# Shaping a nanobody against a bacterial DUF4160 protein

The target is a bacterial DUF4160 domain-containing protein: MRKKVRGYILQFTSADHGGRHIHVYRDNHELGVFDLEQGPIRGLDEVWSTELREVIEGFIKELNERGFFRT

The starting binder is a 116-residue nanobody: QVQLVESGGGLVQPRGSLRLSCAASGFISSIYLMSWYRQAPGKEREMVSTINKNGRPINYSDSVKGRFTISRDNAKNTVYLHMNSLKPEDTAVYYCNALVFPDGPWGQGTQVTVSS

The two are predicted to dock like this:
Amino acid sequence: MRKKVRGYILQFTSADHGGRHIHVYRDNHELGVFDLEQGPIRGLDEVWSTELREVIEGFIKELNERGFFRT
Amino acid sequence: QVQLVESGGGLVQPRGSLRLSCAASGFISSIYLMSWYRQAPGKEREMVSTINKNGRPINYSDSVKGRFTISRDNAKNTVYLHMNSLKPEDTAVYYCNALVFPDGPWGQGTQVTVSS
């Protein structure tokens, strides 16, 4: 699932062998990854902000509503 | 549901120290991030620090770097904010917040007052 929110591009991947990640892009650059278990990694932690948290939280809620999380 | 309860606030002299606690209960196995925020009267709520599920600190605001330390005790489902070298500017209500799905809860807040 891929979506544009408030200037960020978010892409969810659920690889069987790589964990569940949200890739985050802005201005044609990857800012980093939000790992659903570890939080922001691969540079996303360095730019973590209230805005980015709100964007990620909203995207996670949408993924849950669409049935991407089974439990 | 996840419930958060902050504690440890109080009145402290400048250069003093406090430890805030944020105890989590409920469906806590889905908690990804825990954050401390603060809000002074008439100001917007600001992020202070964030810690991930594994207990690794993610960030600190520039105003608290070197003075505050976030930590997590997963056995107790509790996140701490160790505040040292306190200044009057640190006076605020401190809130913890958890990023969980479907909803990330907030605690009620704990007052920290730093006076001369």

The site spans the target's strands and loops from Phe34 to Ile41, a stretch from Asp45 to Ser49, a helix running through Arg53, Glu57, Ile60 and Asn64, and a loop carrying Phe69. Numbering is sequential along each chain and follows no antibody scheme.

All structures here are predictions, and their effects on binding are computed rather than measured. Each step modifies the running best, initially the starting nanobody.

## CDR1 and its neighboring loops

Step 1. What does Ser35Tyr + Lys53Asp do to the binder?

Result: It is predicted to diminish binding. Neither this variant nor the start can be placed reliably on the target, so contacts cannot say why.

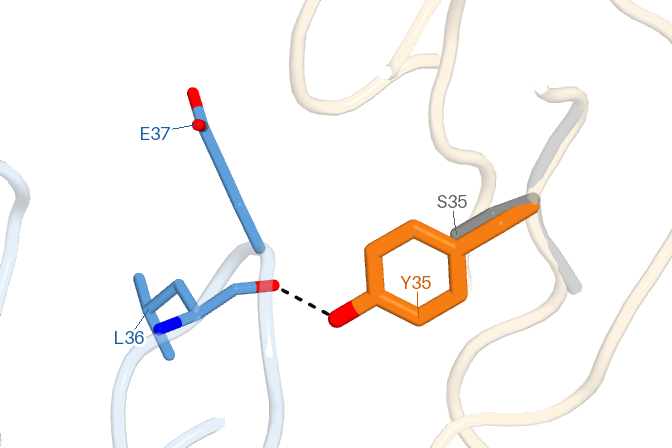
Ser35Tyr near target Leu36 and Glu37, with the old binder overlaid on the new pose, the old side chain gray, the new orange and target residues blue. Dashes in these pictures mark polar contacts in a single prediction; the text counts only contacts that most of the models share.

Step 2. How does Leu33Tyr + Asp103Gln fare?

Result: The variant is expected to be a weaker binder. CDR1 gains a ring and CDR3 loses a charge, but the pose stays too uncertain to interpret. The start remains the running best.

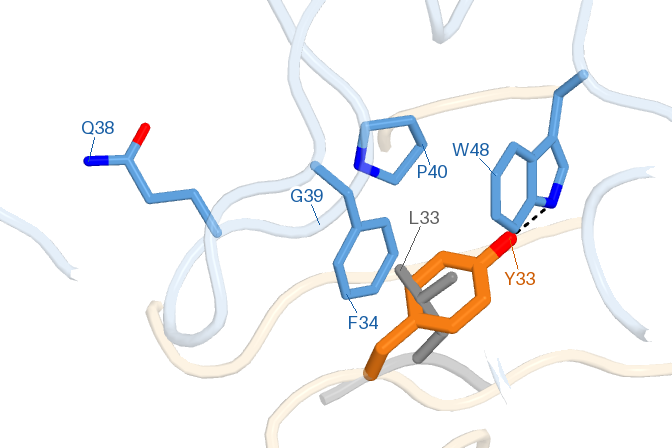
Leu33Tyr near target Phe34, Pro40 and Trp48.

Step 3. What follows from Phe101Leu + Pro102Tyr in CDR3?

Result: The pair is predicted to stabilize the complex and is kept. A credible pose emerges, with binder Leu101 against target Asn64 and Phe69, and Tyr102 grazing target Glu57 and Asn64. Leucine may fit better, or removing proline may free the loop.

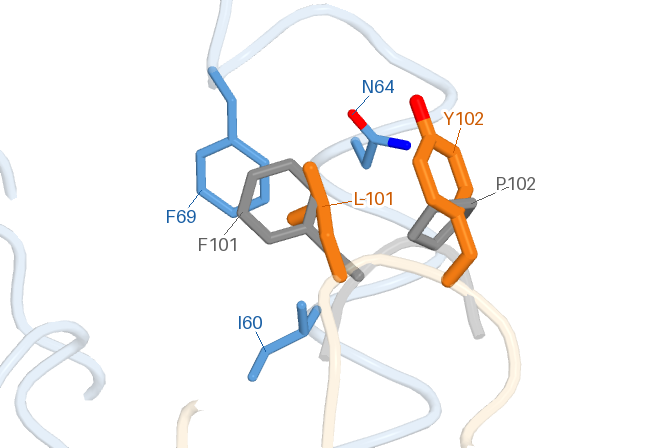
Phe101Leu + Pro102Tyr near target Ile60, Asn64 and Phe69.

## Around target Leu36, Glu37 and Gln38

Step 4. What happens with Tyr32Leu + Asn54Arg?

Result: These changes are predicted to boost binding, and both carry forward. In CDR1, Tyr32 rests on target Leu36, whereas Leu32 also reaches Phe34, a natural match of nonpolar surfaces. In CDR2, Asn54 only brushes target Glu37, while Arg54 forms a salt bridge with it and lies against Gln38. Either change could be responsible.

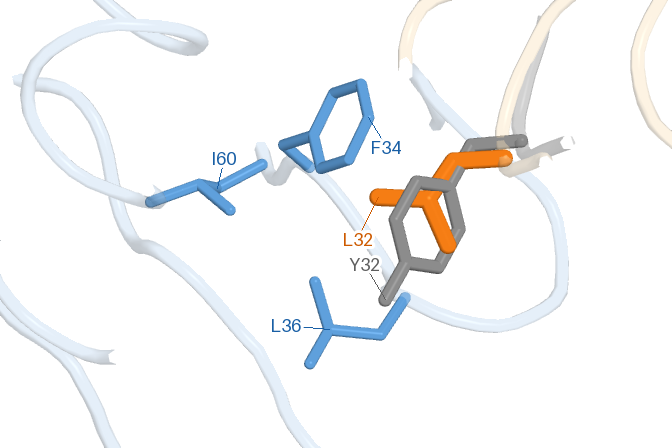
Tyr32Leu near target Phe34, Leu36 and Ile60.

Step 5. What about Lys53Arg + Arg54Asn in CDR2?

Result: Predicted binding is essentially unchanged, and the running best stands. Binder Arg53 pairs with target Glu37 as lysine does, while position 54 loses its salt bridge. That bridge may be dispensable, or the new arginine may compensate.

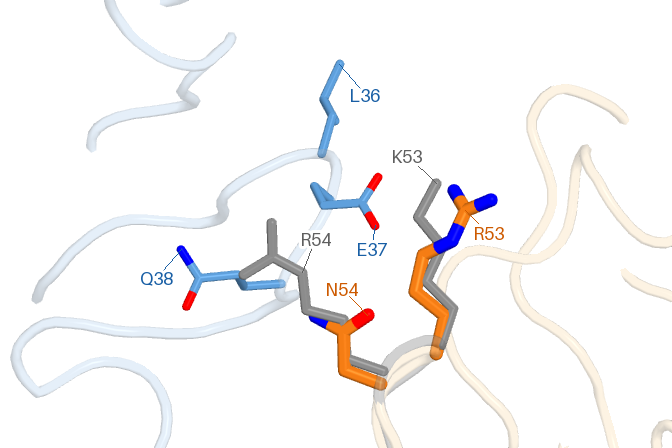
Lys53Arg + Arg54Asn near target Leu36, Glu37 and Gln38.

Step 6. How does Lys53Arg + Val100His + Gly104Ser compare?

Result: This design is expected to be a stronger binder and becomes the running best. Binder position 53 keeps its bridge to target Glu37, and position 100 still only skims target Ile60. In CDR3, Ser104 adds a hydrogen bond to target Glu57, which glycine hardly meets, and Leu99 settles against target Phe34. The new bond plausibly helps, though its effect is not isolated.

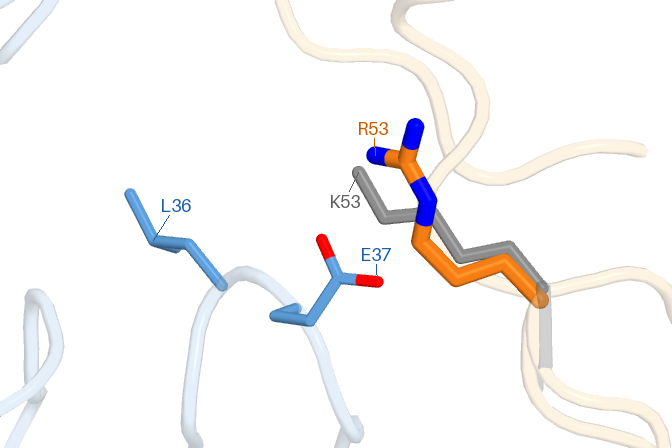
Lys53Arg near target Leu36 and Glu37.

Step 7. What comes of Asn52Ser + Arg54Asn + Asn59Phe?

Result: The complex is predicted to be about as stable, so nothing is adopted. Binder position 52 gives up its hydrogen bond to the backbone of target Gln38, and position 54 disengages. Phe59, however, leans on target Trp48, which asparagine only grazes. Aromatic packing may offset the polar losses.

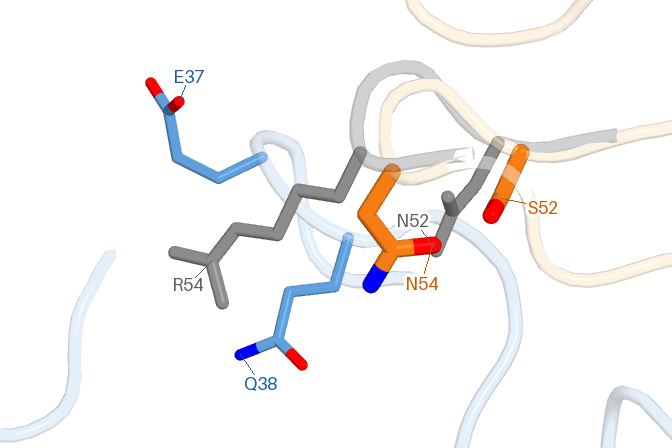
Arg54Asn + Asn52Ser near target Glu37 and Gln38.

## Around target Phe69 and Trp48

Step 8. What is the effect of Arg53Asn + Asn59Trp + Leu101Phe?

Result: The trio is predicted to destabilize the complex greatly and is dropped. Binder Asn53 trades the salt bridge with target Glu37 for a backbone hydrogen bond. Trp59 engages target Trp48, but neighboring Ile58 loses target Asp45. Phe101 meets target Phe69 as leucine does. Lost charge or added bulk could explain the decline.

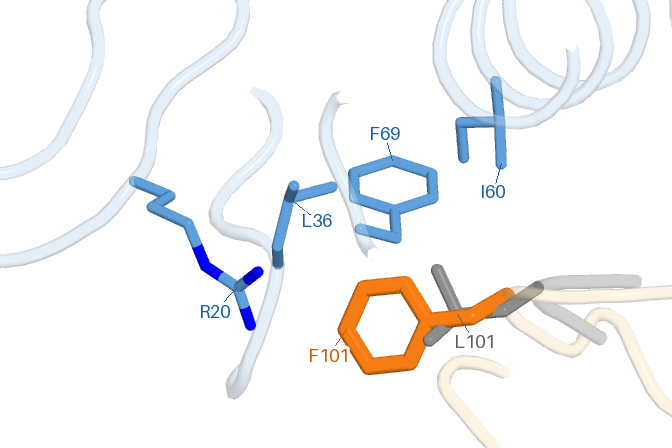
Leu101Phe near target Leu36, Ile60 and Phe69.

Step 9. Where does Arg53Lys + Leu101Gly lead?

Result: The variant is expected to be a weaker binder and is set aside. Binder Lys53 preserves the bridge to target Glu37, but Gly101 has no side chain to lay against target Phe69. That missing nonpolar contact seems the likelier cause.

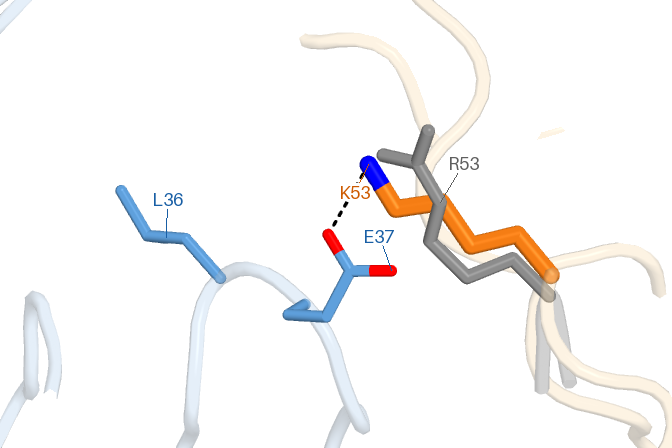
Arg53Lys near target Leu36 and Glu37.

Step 10. How does Ile58His + Ser104Asn turn out?

Result: It is predicted to diminish binding sharply and is not kept. Binder Ile58, in CDR2, nestles among target Pro40, Asp45 and Trp48, and the more polar histidine loses Trp48. Asn104 still hydrogen-bonds to target Glu57, but binder Arg54 loses its salt bridge and framework Met47 leaves target Ser49. New hydrogen bonds elsewhere apparently cannot compensate.

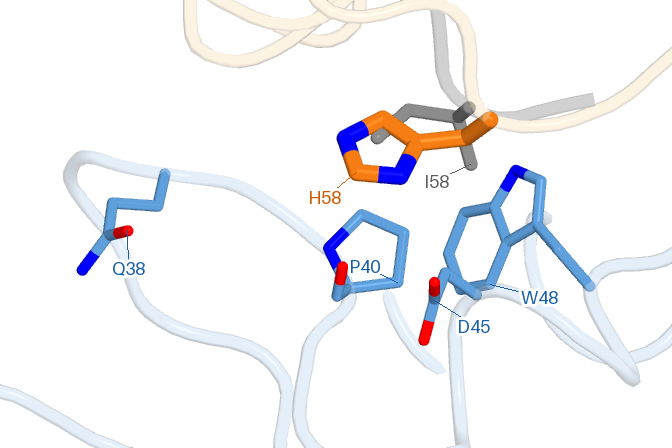
Ile58His near target Pro40, Asp45 and Trp48.

Step 11. What does Arg56Pro + Leu101His do?

Result: A far weaker binder is expected, and the running best stays. Beforehand, binder Arg56 lightly touches target Gln38 and Ile41, and Leu101 rests on target Phe69. Afterward, no reliable pose remains. Proline may distort CDR2, or histidine may suit the nonpolar patch poorly.

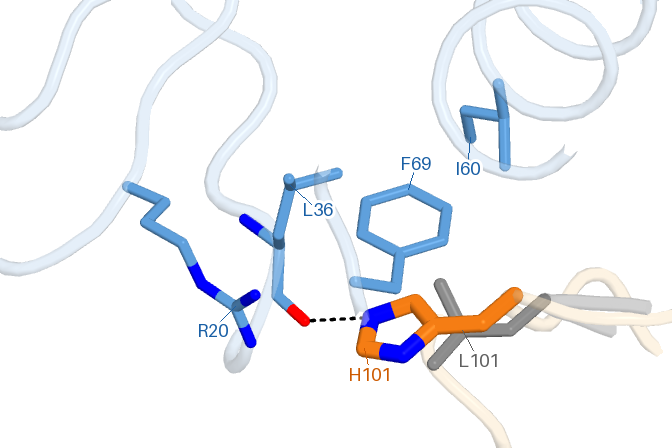
Leu101His near target Leu36, Ile60 and Phe69.

Step 12. What about Leu32Asp + Arg53His + Leu101Tyr?

Result: This set is predicted to destabilize the complex severely and is discarded. It replaces the leucines facing target Phe34, Leu36 and Phe69, along with an arginine paired with Glu37, and the pose becomes uncertain. Burying aspartate against nonpolar residues is probably costly, though any of the changes could contribute.

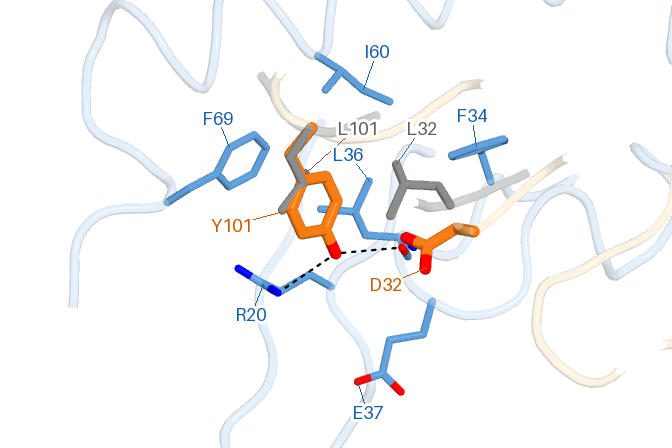
Leu101Tyr + Leu32Asp near target Phe34, Leu36, Glu37 and Phe69.

## Around target Phe34 and Pro40

Step 13. What follows from Leu33Trp + Asn52Thr + Leu101Trp?

Result: These changes are predicted to diminish binding greatly, and none is kept. Binder Leu33 sits among target Phe34, Pro40 and Trp48, while Asn52 and Leu101 hold target Gln38 and Phe69. The variant cannot be placed with confidence, perhaps because tryptophan overfills spaces suited to leucine.

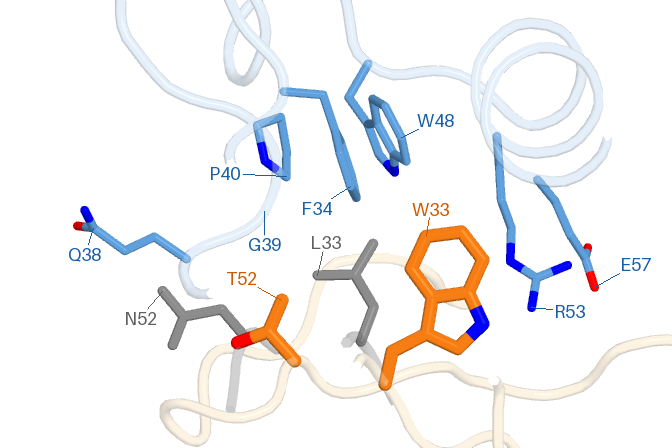
Leu33Trp + Asn52Thr near target Phe34, Gln38, Pro40 and Trp48.

Step 14. How does Ile58Tyr + Tyr102His fare?

Result: The design is expected to be a much weaker binder and is dropped. Binder Tyr58 gains a hydrogen bond to the backbone of target Pro40 but loses Trp48. His102 replaces packing against target Asn64 with a hydrogen bond. As in step 10, a polar ring seems a poor substitute for isoleucine, although neither step tests this alone.

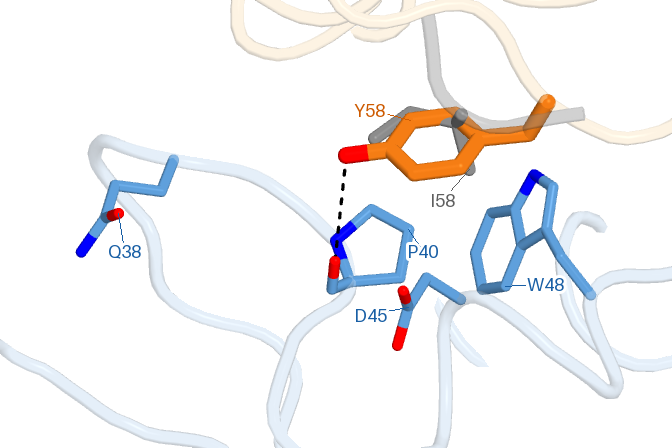
Ile58Tyr near target Pro40, Asp45 and Trp48.

Step 15. What happens with Asn52Ile + Leu99Gly?

Result: The pair is predicted to destabilize the complex heavily and is left behind. Binder Leu99, in CDR3, spans target Phe34, Arg53 and Glu57, a space glycine cannot fill. Isoleucine lacks the amide that Asn52 offers target Gln38. Either loss might explain why no dependable pose survives.

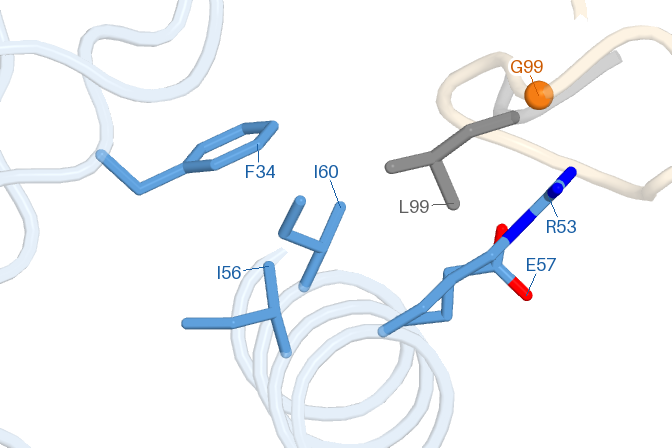
Leu99Gly near target Phe34, Arg53 and Glu57.

Step 16. What comes of Asn52Gln + Arg54Asn?

Result: It is predicted to diminish binding steeply, so the running best holds. The hydrogen bond from binder position 52 moves from the backbone of target Gln38 to that of Pro40. Binder positions 53 and 54 both lose target Glu37, and Leu33 loses target Phe34. Since Arg54Asn is tolerated in steps 5 and 7, the longer glutamine is the likelier cause, perhaps by shifting CDR2.

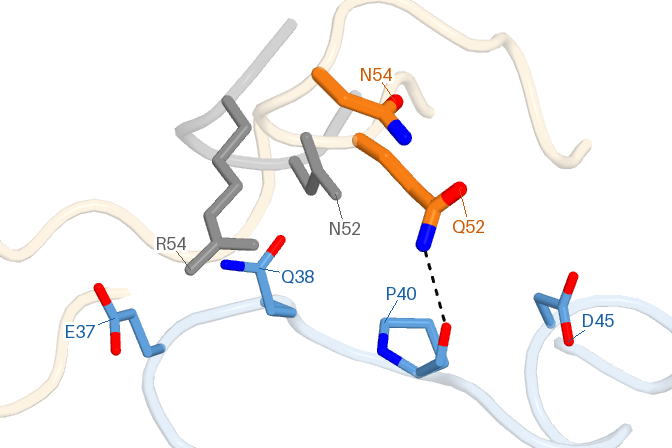
Asn52Gln + Arg54Asn near target Glu37, Gln38 and Pro40.

## The rim of the interface

Step 17. What is the effect of Ile28Thr + His100Thr?

Result: The pair is predicted to boost binding and is kept. Binder position 28, in CDR1, makes no lasting contact either way, and position 100 still just brushes target Ile60. Binder Ser104 gains a hydrogen bond to target Arg53, but the changed residues' own contacts do not explain the improvement.

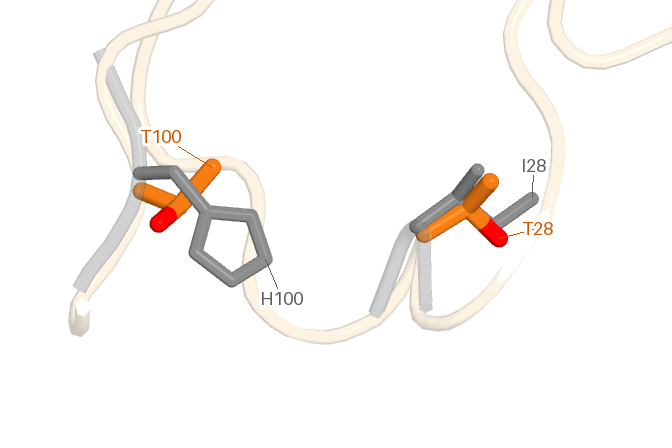
His100Thr + Ile28Thr, with no target residue close enough to draw.

## The whole interface

The overall best comes from step 17 and carries Ile28Thr + Tyr32Leu + Lys53Arg + Asn54Arg + Val100Thr + Phe101Leu + Pro102Tyr + Gly104Ser. Its interface is confidently modelled, and it is expected to be a far stronger binder than the start.

Its sequence is: QVQLVESGGGLVQPRGSLRLSCAASGFTSSILLMSWYRQAPGKEREMVSTINRRGRPINYSDSVKGRFTISRDNAKNTVYLHMNSLKPEDTAVYYCNALTLYDSPWGQGTQVTVSS

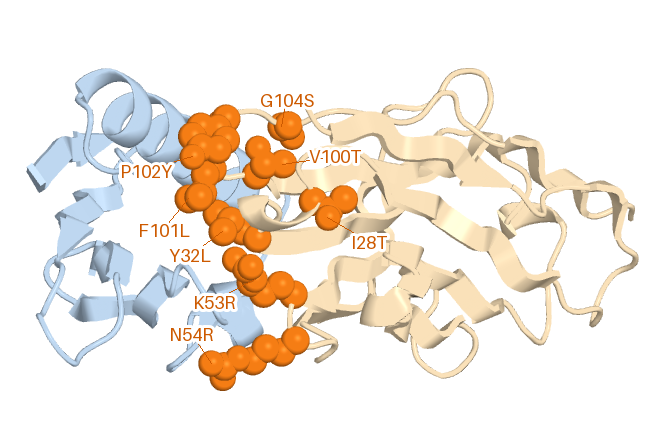
The final complex, with the target pale blue, the binder pale orange and side chains that differ from the start as orange spheres.

The predictions favor medium-sized aliphatic side chains on the target's nonpolar patches: binder Leu32 on target Leu36, Leu33 and Leu99 around target Phe34, Ile58 on target Pro40 and Trp48, and Leu101 on target Phe69. Binder Met47 adds packing against target Trp48, and Tyr102 against target Asn64.

Around that core, they favor a positive charge at binder position 53 facing target Glu37, with Arg54 apparently more optional. Short polar side chains suit position 52, beside the backbone of target Gln38, and position 104, beside target Arg53 and Glu57.

Because the changes come in groups, the cautions are inferences. The predictions disfavor rings at binder positions 33, 58 and 101, glycine at 99 or 101, a negative charge at 32 or 53, and glutamine or a branched side chain such as threonine or isoleucine at 52. They generally favor preserving snug nonpolar packing over trading it for extra hydrogen bonds.